Designing a small helical binder for a bacterial globin

How do you cover a greasy patch of protein that has charges all around it? Nonpolar side chains gain from being shielded from water, while charged ones pay for burial unless they find a partner. A binder must satisfy both at once, and this is the problem posed by our target, a bacterial globin. The structures and binding effects described here all come from computation, and none is measured.

The target sequence is: MSQTLFETMGGLPVLQRVHKIFYDKVYAHAWLKQFFAGHDQKAIEDRQTSFMAEKMGGPAAYTGKDIKMVHEAMYITPELFDLRNDLLEQSLQEAGLDEALRVRWLRIDNAFRKQIVKDSVESMYDNDWKYKKPIIIPKPAESERETPADR

The starting binder, 68 residues long, is: SLEEQIEELKAELAEMVAEETGESSDEIKERLKEALESEGFEPDEAYAILSFLAEFGAKAVKQFLKSN

Co-folded model of the target and the binder:
């Protein structure tokens, strides 16, 4: 009865498929891709897959950077979070997850909106931690820049 | 078991917060339980939430509890 969420979602093959589709979209998106400049897409996919697998009760193999430190440095606005959320929802659909599973995955992802989203640039300096240079990526011009995949 | 893992995570998070605030670890565990129930998370979802909170540390746990 008590399966882990990892098993319920379909394990590593499903998580890998979702993240491949998701990061294909992220790396093609004129705004989101800038947060990943200099980072190999496959490496990011693998780290996110390992992280989510562990958090969903699967294998404990995540060895990436401290998630708290990474997110505290990024200026993630409500608009950016919503954009990422839309791409994730699309990716879950394209990966073939039924609606019930998509809703559950998105609920987990959205549970930390308040911890990740910043209301103002000034809030980046309410950080008595290690970061002194926030990562602020302005929204690019609304005209299509690189590919139609931004849609 | 999933139930055992959930209890272990709640204990870990509660101890983390109790160390910083001086509050009772048992009271913090109860508040975590109540917050998760008020959000309607299934046990496997609750595990994921607690696992995420552990990555963000005591500040995130306090924010989560304060919101609930």
């Amino acid at each position: 009865m008590s399966q882990t969420l990892f098993e319920t979602m379909g394990g590593l093959p499903v998580l890998q498929r979702v993240h491949k589709i998701f990061y294909d979209k992220v790396y093609a998106h004129a705004w989101l891709k800038q947060f990943f400049a200099g980072h190999d897409q496959k490496a990011i996919e693998d780290r996110q897959t390992s992280f989510m697998a562990e958090k969903m009760g699967g294998p404990a193999a995540y060895t990436g950077k401290d998630i708290k430190m990474v997110h505290e440095a990024m200026y993630i606005t409500p608009e950016l979070f919503d954009l990422r959320n839309d791409l994730l929802e699309q990716s879950l659909q394209e990966a073939g997850l039924d609606e019930a599973l998509r809703v559950r995955w998105l609920r987990i992802d959205n549970a930390f909106r308040k911890q990740i989203v910043k209301d103002s640039v000034e809030s980046m300096y309410d950080n008595d931690w290690k970061y002194k240079k926030p990562i602020i990526i302005p929204k690019p011009a609304e005209s299509e820049r690189e590919t139609p995949a931004d849609r | 078991s999933l139930e055992e893992q959930i209890e272990e995570l709640k204990a870990e998070l509660a101890e983390m917060v109790a160390e910083e605030t001086g509050e009772s670890s048992d009271e913090i565990k109860e508040r975590l339980k109540e917050a998760l129930e008020s959000e309607g998370f299934e046990p496997d979802e609750a595990y994921a939430i607690l696992s995420f909170l552990a990555e963000f540390g005591a500040k995130a746990v306090k924010q989560f509890l304060k919101s609930n």

In the starting model, the binder's third helix lies across the target's nonpolar F51, I108 and F112. Nearby, binder residues D44 and E45 form salt bridges with the target's R104, and E45 also pairs with its R107. Every swap is made in the binder, and each variant is compared with the baseline, the best design so far.

Is the E55->V version a better binder than the baseline?

Prediction: No, they are on par. Binder E55, in the third helix, rests against the target's F51 and forms a salt bridge with its K55, but also sits near the like charge of its E54. Valine gives up both attraction and repulsion, and touches target K55 and G64. Elsewhere, a backbone hydrogen bond from binder G40 to target R107 disappears. The gains and losses may cancel, and glutamate stays.

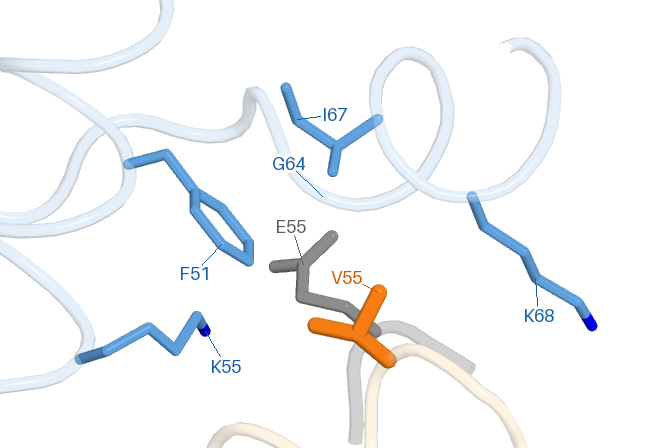
E55->V near target F51, K55 and G64, with the old side chain in gray, the new one in orange and target residues in blue. Throughout, dashed lines are the polar contacts of just the one model drawn; the text goes by what most predictions agree on, which may be fewer bonds.

Does S67->G make this binder stickier to the target?

Prediction: No, about equally sticky. This serine, in the binder's tail, only grazes the target's K114, and glycine makes no lasting contact. There seems to be little to lose here, and the baseline stands.

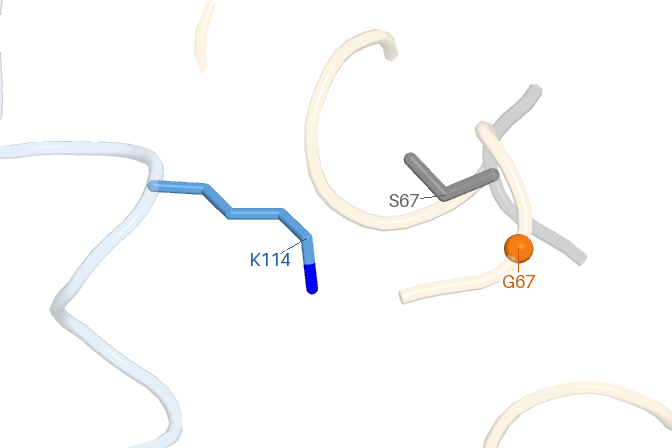
S67->G beside target K114.

What is your estimate: does F41->D improve, impair or maintain binding?

Prediction: Likely impairs. Binder F41, in the loop before the third helix, lies against the target's R107. An acid beside an arginine sounds attractive, but the variant has no reliably modelled position on the target. An aromatic ring offers arginine a broad surface that a short carboxylate probably cannot replace. Phenylalanine stays.

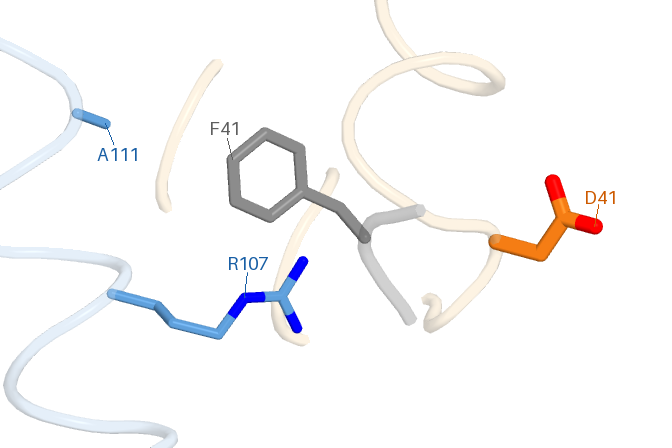
F41->D, laid onto the baseline's pose, with target R107 and A111.

Is binding better after L53->I/A60->V, or not?

Prediction: Not better; it is worse. Binder L53, in the third helix, contacts the target's F112, while A60, in the fourth, just brushes its Q115. The variant's placement is too uncertain to show new contacts. Both new side chains branch close to the backbone, which can crowd neighbors and suits helices less well, but we cannot tell which swap is responsible. Neither is kept.

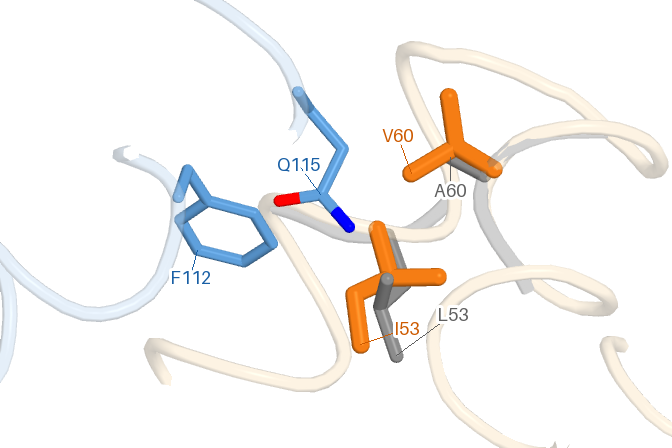
L53->I/A60->V, laid onto the baseline's pose, with target F112 and Q115.

Is the A60->G version a better binder than the baseline?

Prediction: Yes, it is the better binder. Where alanine hardly reaches the target's Q115, glycine makes a backbone hydrogen bond to it. Binder F56 gains contact with target I116, and binder D44 with target T4, although G40's bond to target R107 is lost. Binder E55 trades one like-charged neighbor, target E54, for another, D66. Glycine usually destabilizes a helix, but here losing the methyl group may let the backbone settle closer. This variant becomes the baseline.

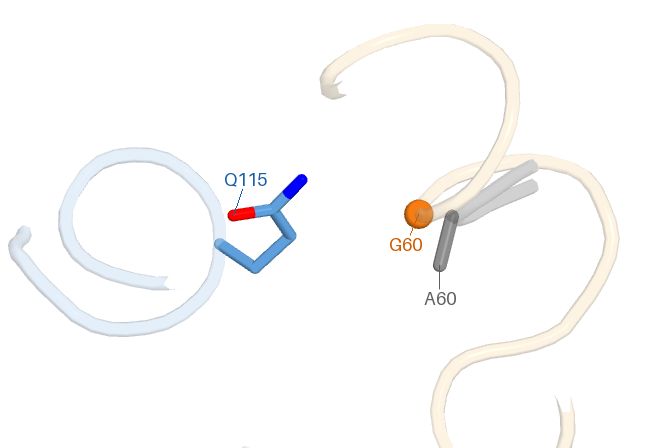
A60->G beside target Q115.

Does S51->W make this binder stickier?

Prediction: No, far less sticky. Binder S51 sits in the third helix, directly against the target's K55. With tryptophan there, no dependable picture of the complex emerges. A plausible reading is that the large ring does not fit where the helix passes so close to the target. Serine stays.

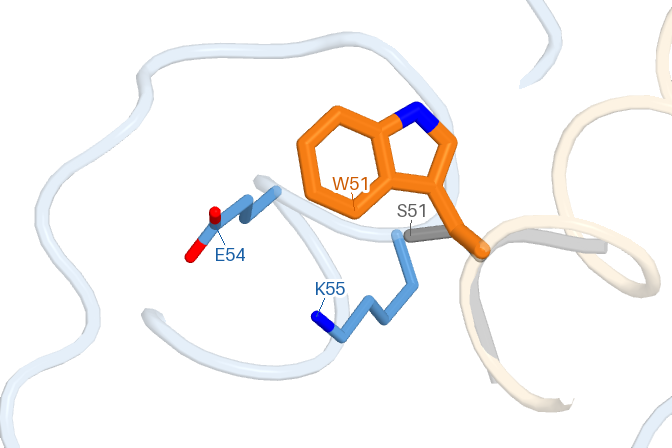
S51->W with target E54 and K55.

Would you expect I49->V to improve, impair or maintain binding?

Prediction: Likely maintains. Binder I49, also in the third helix, touches the target's I108 and F112. Valine, one carbon smaller, keeps only the F112 contact. It is still branched and nonpolar, which apparently suffices, but the baseline does not change.

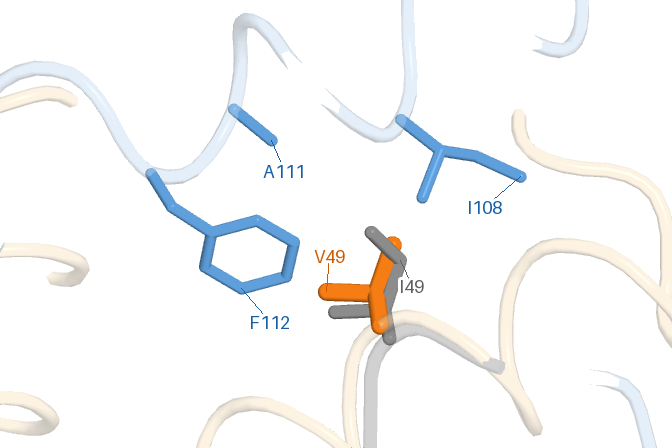
I49->V with target I108, A111 and F112.

Is binding better after A48->D/F56->D, or not?

Prediction: Not better; it is far worse. Binder A48 faces the target's I108, and F56, near the end of the same helix, lies against its F112, Q115 and I116. The variant cannot be placed with confidence. Both swaps point a charge at largely nonpolar surface, where shedding water is probably costly, and one also removes a large ring. Their shares of the loss cannot be separated, and both are dropped.

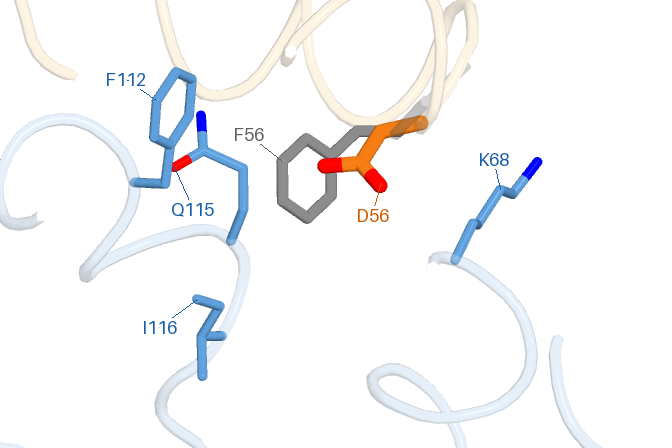
F56->D, laid onto the baseline's pose, with target K68, F112, Q115 and I116.

Is the E55->D version a better binder than the baseline?

Prediction: No, they are on par. Aspartate keeps the salt bridge to the target's K55, but loses glutamate's packing against that lysine and target F51. It also escapes the like charge of target D66. Since valine is tolerated too, neither length nor charge seems decisive here. Glutamate remains.

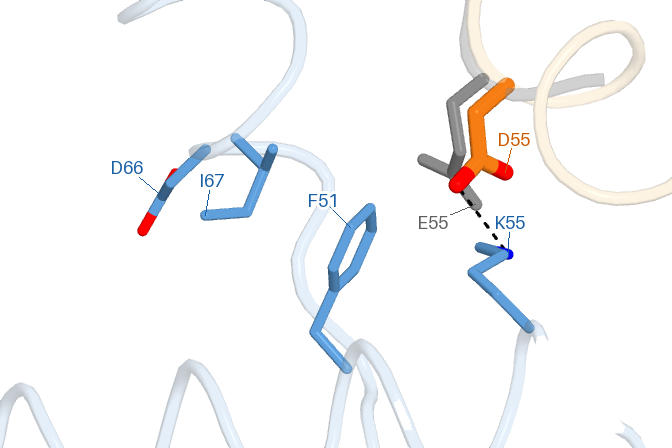
E55->D with target F51, K55 and D66.

Does F52->I make this binder stickier?

Prediction: Yes, stickier. Binder F52, in the middle of the third helix, touches the target's F51, M52, K55, I108 and F112. Isoleucine retains F51, K55 and F112 but lets go of the others. Binder D44 also loses target T4, and binder E45 loses target I108. These lost contacts do not explain a gain, though a more compact nonpolar side chain may fit with less strain. The swap joins the baseline.

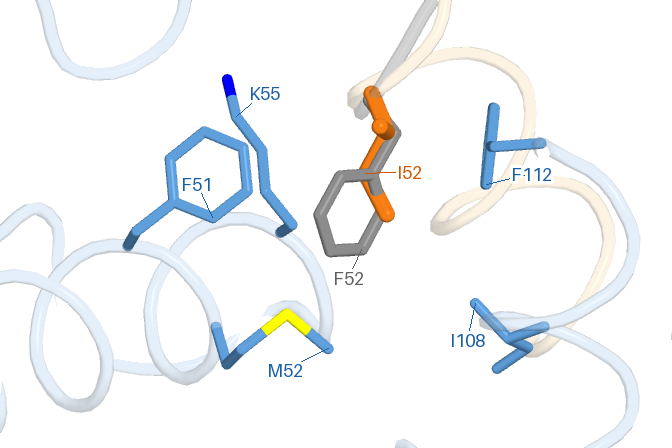
F52->I among target F51, M52, K55, I108 and F112.

What is your estimate for A46->Q/I49->V: is binding improved, impaired or maintained?

Prediction: Likely improved. Binder position 46, in the third helix, has no stable target contact as either alanine or glutamine. Valine at 49 this time touches both target I108 and F112, as isoleucine does. Binder E45 regains target I108 and binder Q63 gains packing on target K114, while E39 loses its backbone hydrogen bond to target R107. The valine alone made no predicted difference earlier, but that baseline still had F52, so neither swap can claim the credit. Both are carried forward.

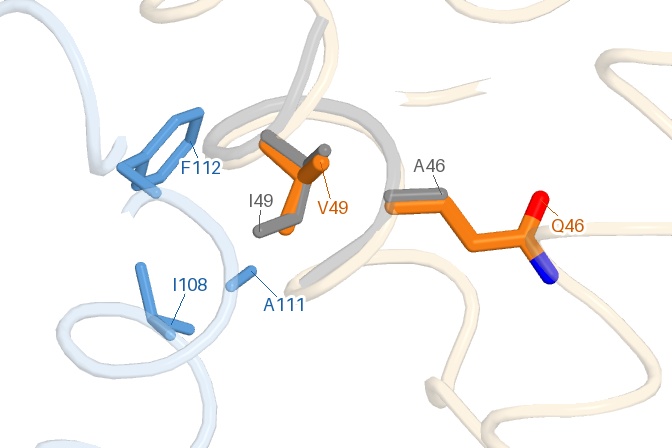
A46->Q/I49->V with target I108, A111 and F112.

Is binding better after G60->K, or not?

Prediction: Not better; it is worse. Lysine replaces glycine's backbone bond with a hydrogen bond to the backbone of the target's Q115, and also leans on that residue, as binder F64 now does. But binder F56 loses target I116, and binder Q63 no longer packs against Q115. Glycine is thus favored over both alanine and lysine, which suggests that a side chain here disturbs the fit of its neighbors. Glycine stays.

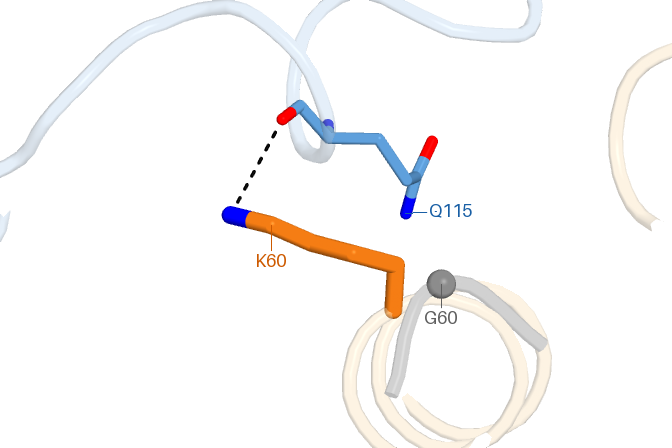
G60->K beside target Q115.

Is the F56->A version a better binder than the baseline?

Prediction: No, it is a much poorer binder. The ring's contacts with the target's F112, Q115 and I116 give way to a backbone hydrogen bond to its K68. Binder Q63 also loses its packing on target K114, and binder E55 ends up near the like charge of target E54. This swap adds no charge, so losing the ring appears to be enough for a large predicted loss. F56 stays.

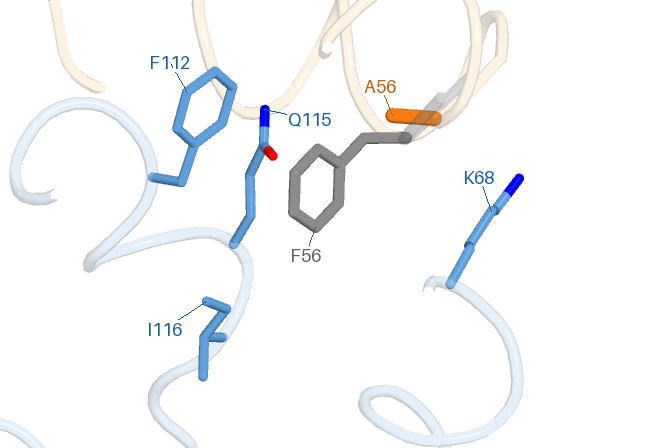
F56->A with target K68, F112, Q115 and I116.

Does S25->A/Q63->I make this binder stickier?

Prediction: No, about equally sticky. Binder position 25, in the second helix, makes no persistent target contact either way. Q63, in the fourth helix, rests on the target's K114 and Q115 and hydrogen-bonds to the backbone of K114. Isoleucine keeps the packing without that bond, while binder E39 recovers its bond to target R107. Glutamine's hydrogen bond seems dispensable in this pairing, but neither swap is adopted.

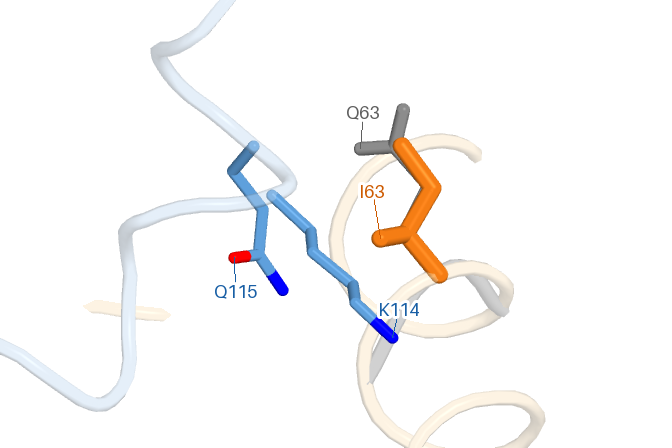
Q63->I with target K114 and Q115.

Would you expect E42->L/E55->D to improve, impair or maintain binding?

Prediction: Likely maintains. Binder position 42, in the loop before the third helix, only skims the target's R104, whether as glutamate or leucine. Aspartate at 55 again keeps the salt bridge to target K55 and gives up the packing, while binder S51 gains hydrogen bonding to that lysine. The contacts seem to be rearranged without net benefit, so the baseline stands.

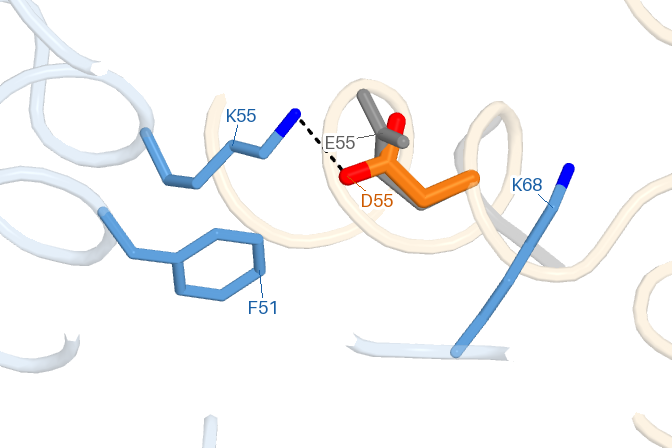
E55->D with target F51, K55 and K68.

Is binding better after S24->D/Y47->Q, or not?

Prediction: Not better; essentially unchanged. Binder position 24 lies in a loop and has no regular contact with the target before or after. Y47, in the third helix, rests on the target's G57, whereas glutamine hydrogen-bonds to the backbone of its K55. One modest contact may simply stand in for another, and neither swap is kept.

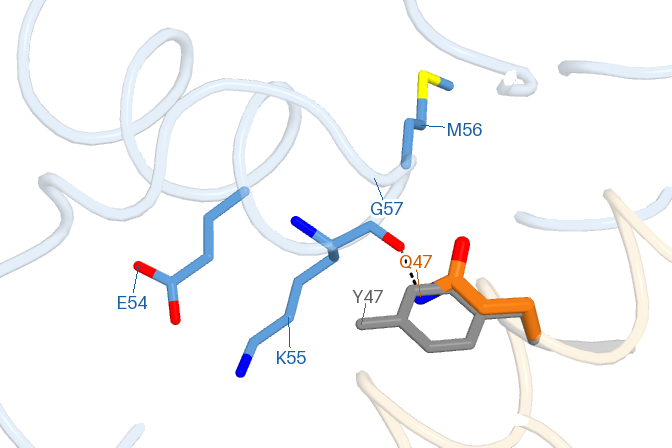
Y47->Q with target E54, K55, M56 and G57.

The best design overall therefore carries A46->Q/I49->V/F52->I/A60->G. It is predicted to bind far better than the starting design, and its interface is modelled with confidence.

Its sequence is: SLEEQIEELKAELAEMVAEETGESSDEIKERLKEALESEGFEPDEQYAVLSILAEFGAKGVKQFLKSN

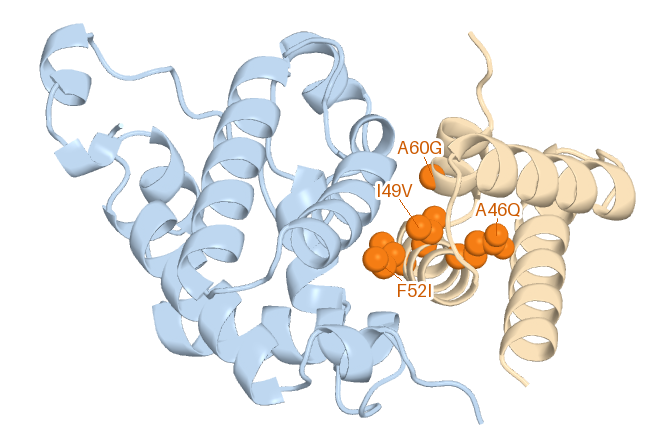
The final complex, with the target in pale blue, the binder in pale orange and the side chains that differ from the start as orange spheres.

So what does this target want from a binder? The predictions favor a nonpolar face on the third helix, with binder V49, I52, L53 and F56 gathered around the target's F112 and reaching its F51, I108 and I116. Size matters by position: isoleucine is preferred to phenylalanine at 52, valine or isoleucine serves at 49, and 56 calls for its large ring. The predictions also favor binder F41 against target R107, a small side chain at 51 beside target K55, and glycine at 60 for a close approach to target Q115.

Binder D44 and E45 pair with the target's arginines in the final model, although no swap tests their worth. Binder positions 47, 55 and 63 touch the target but appear tolerant of the replacements tried. The predictions argue against aspartate at 41, against acids together at 48 and 56, against shrinking 56 to alanine, and against adding bulk at 51 or 60.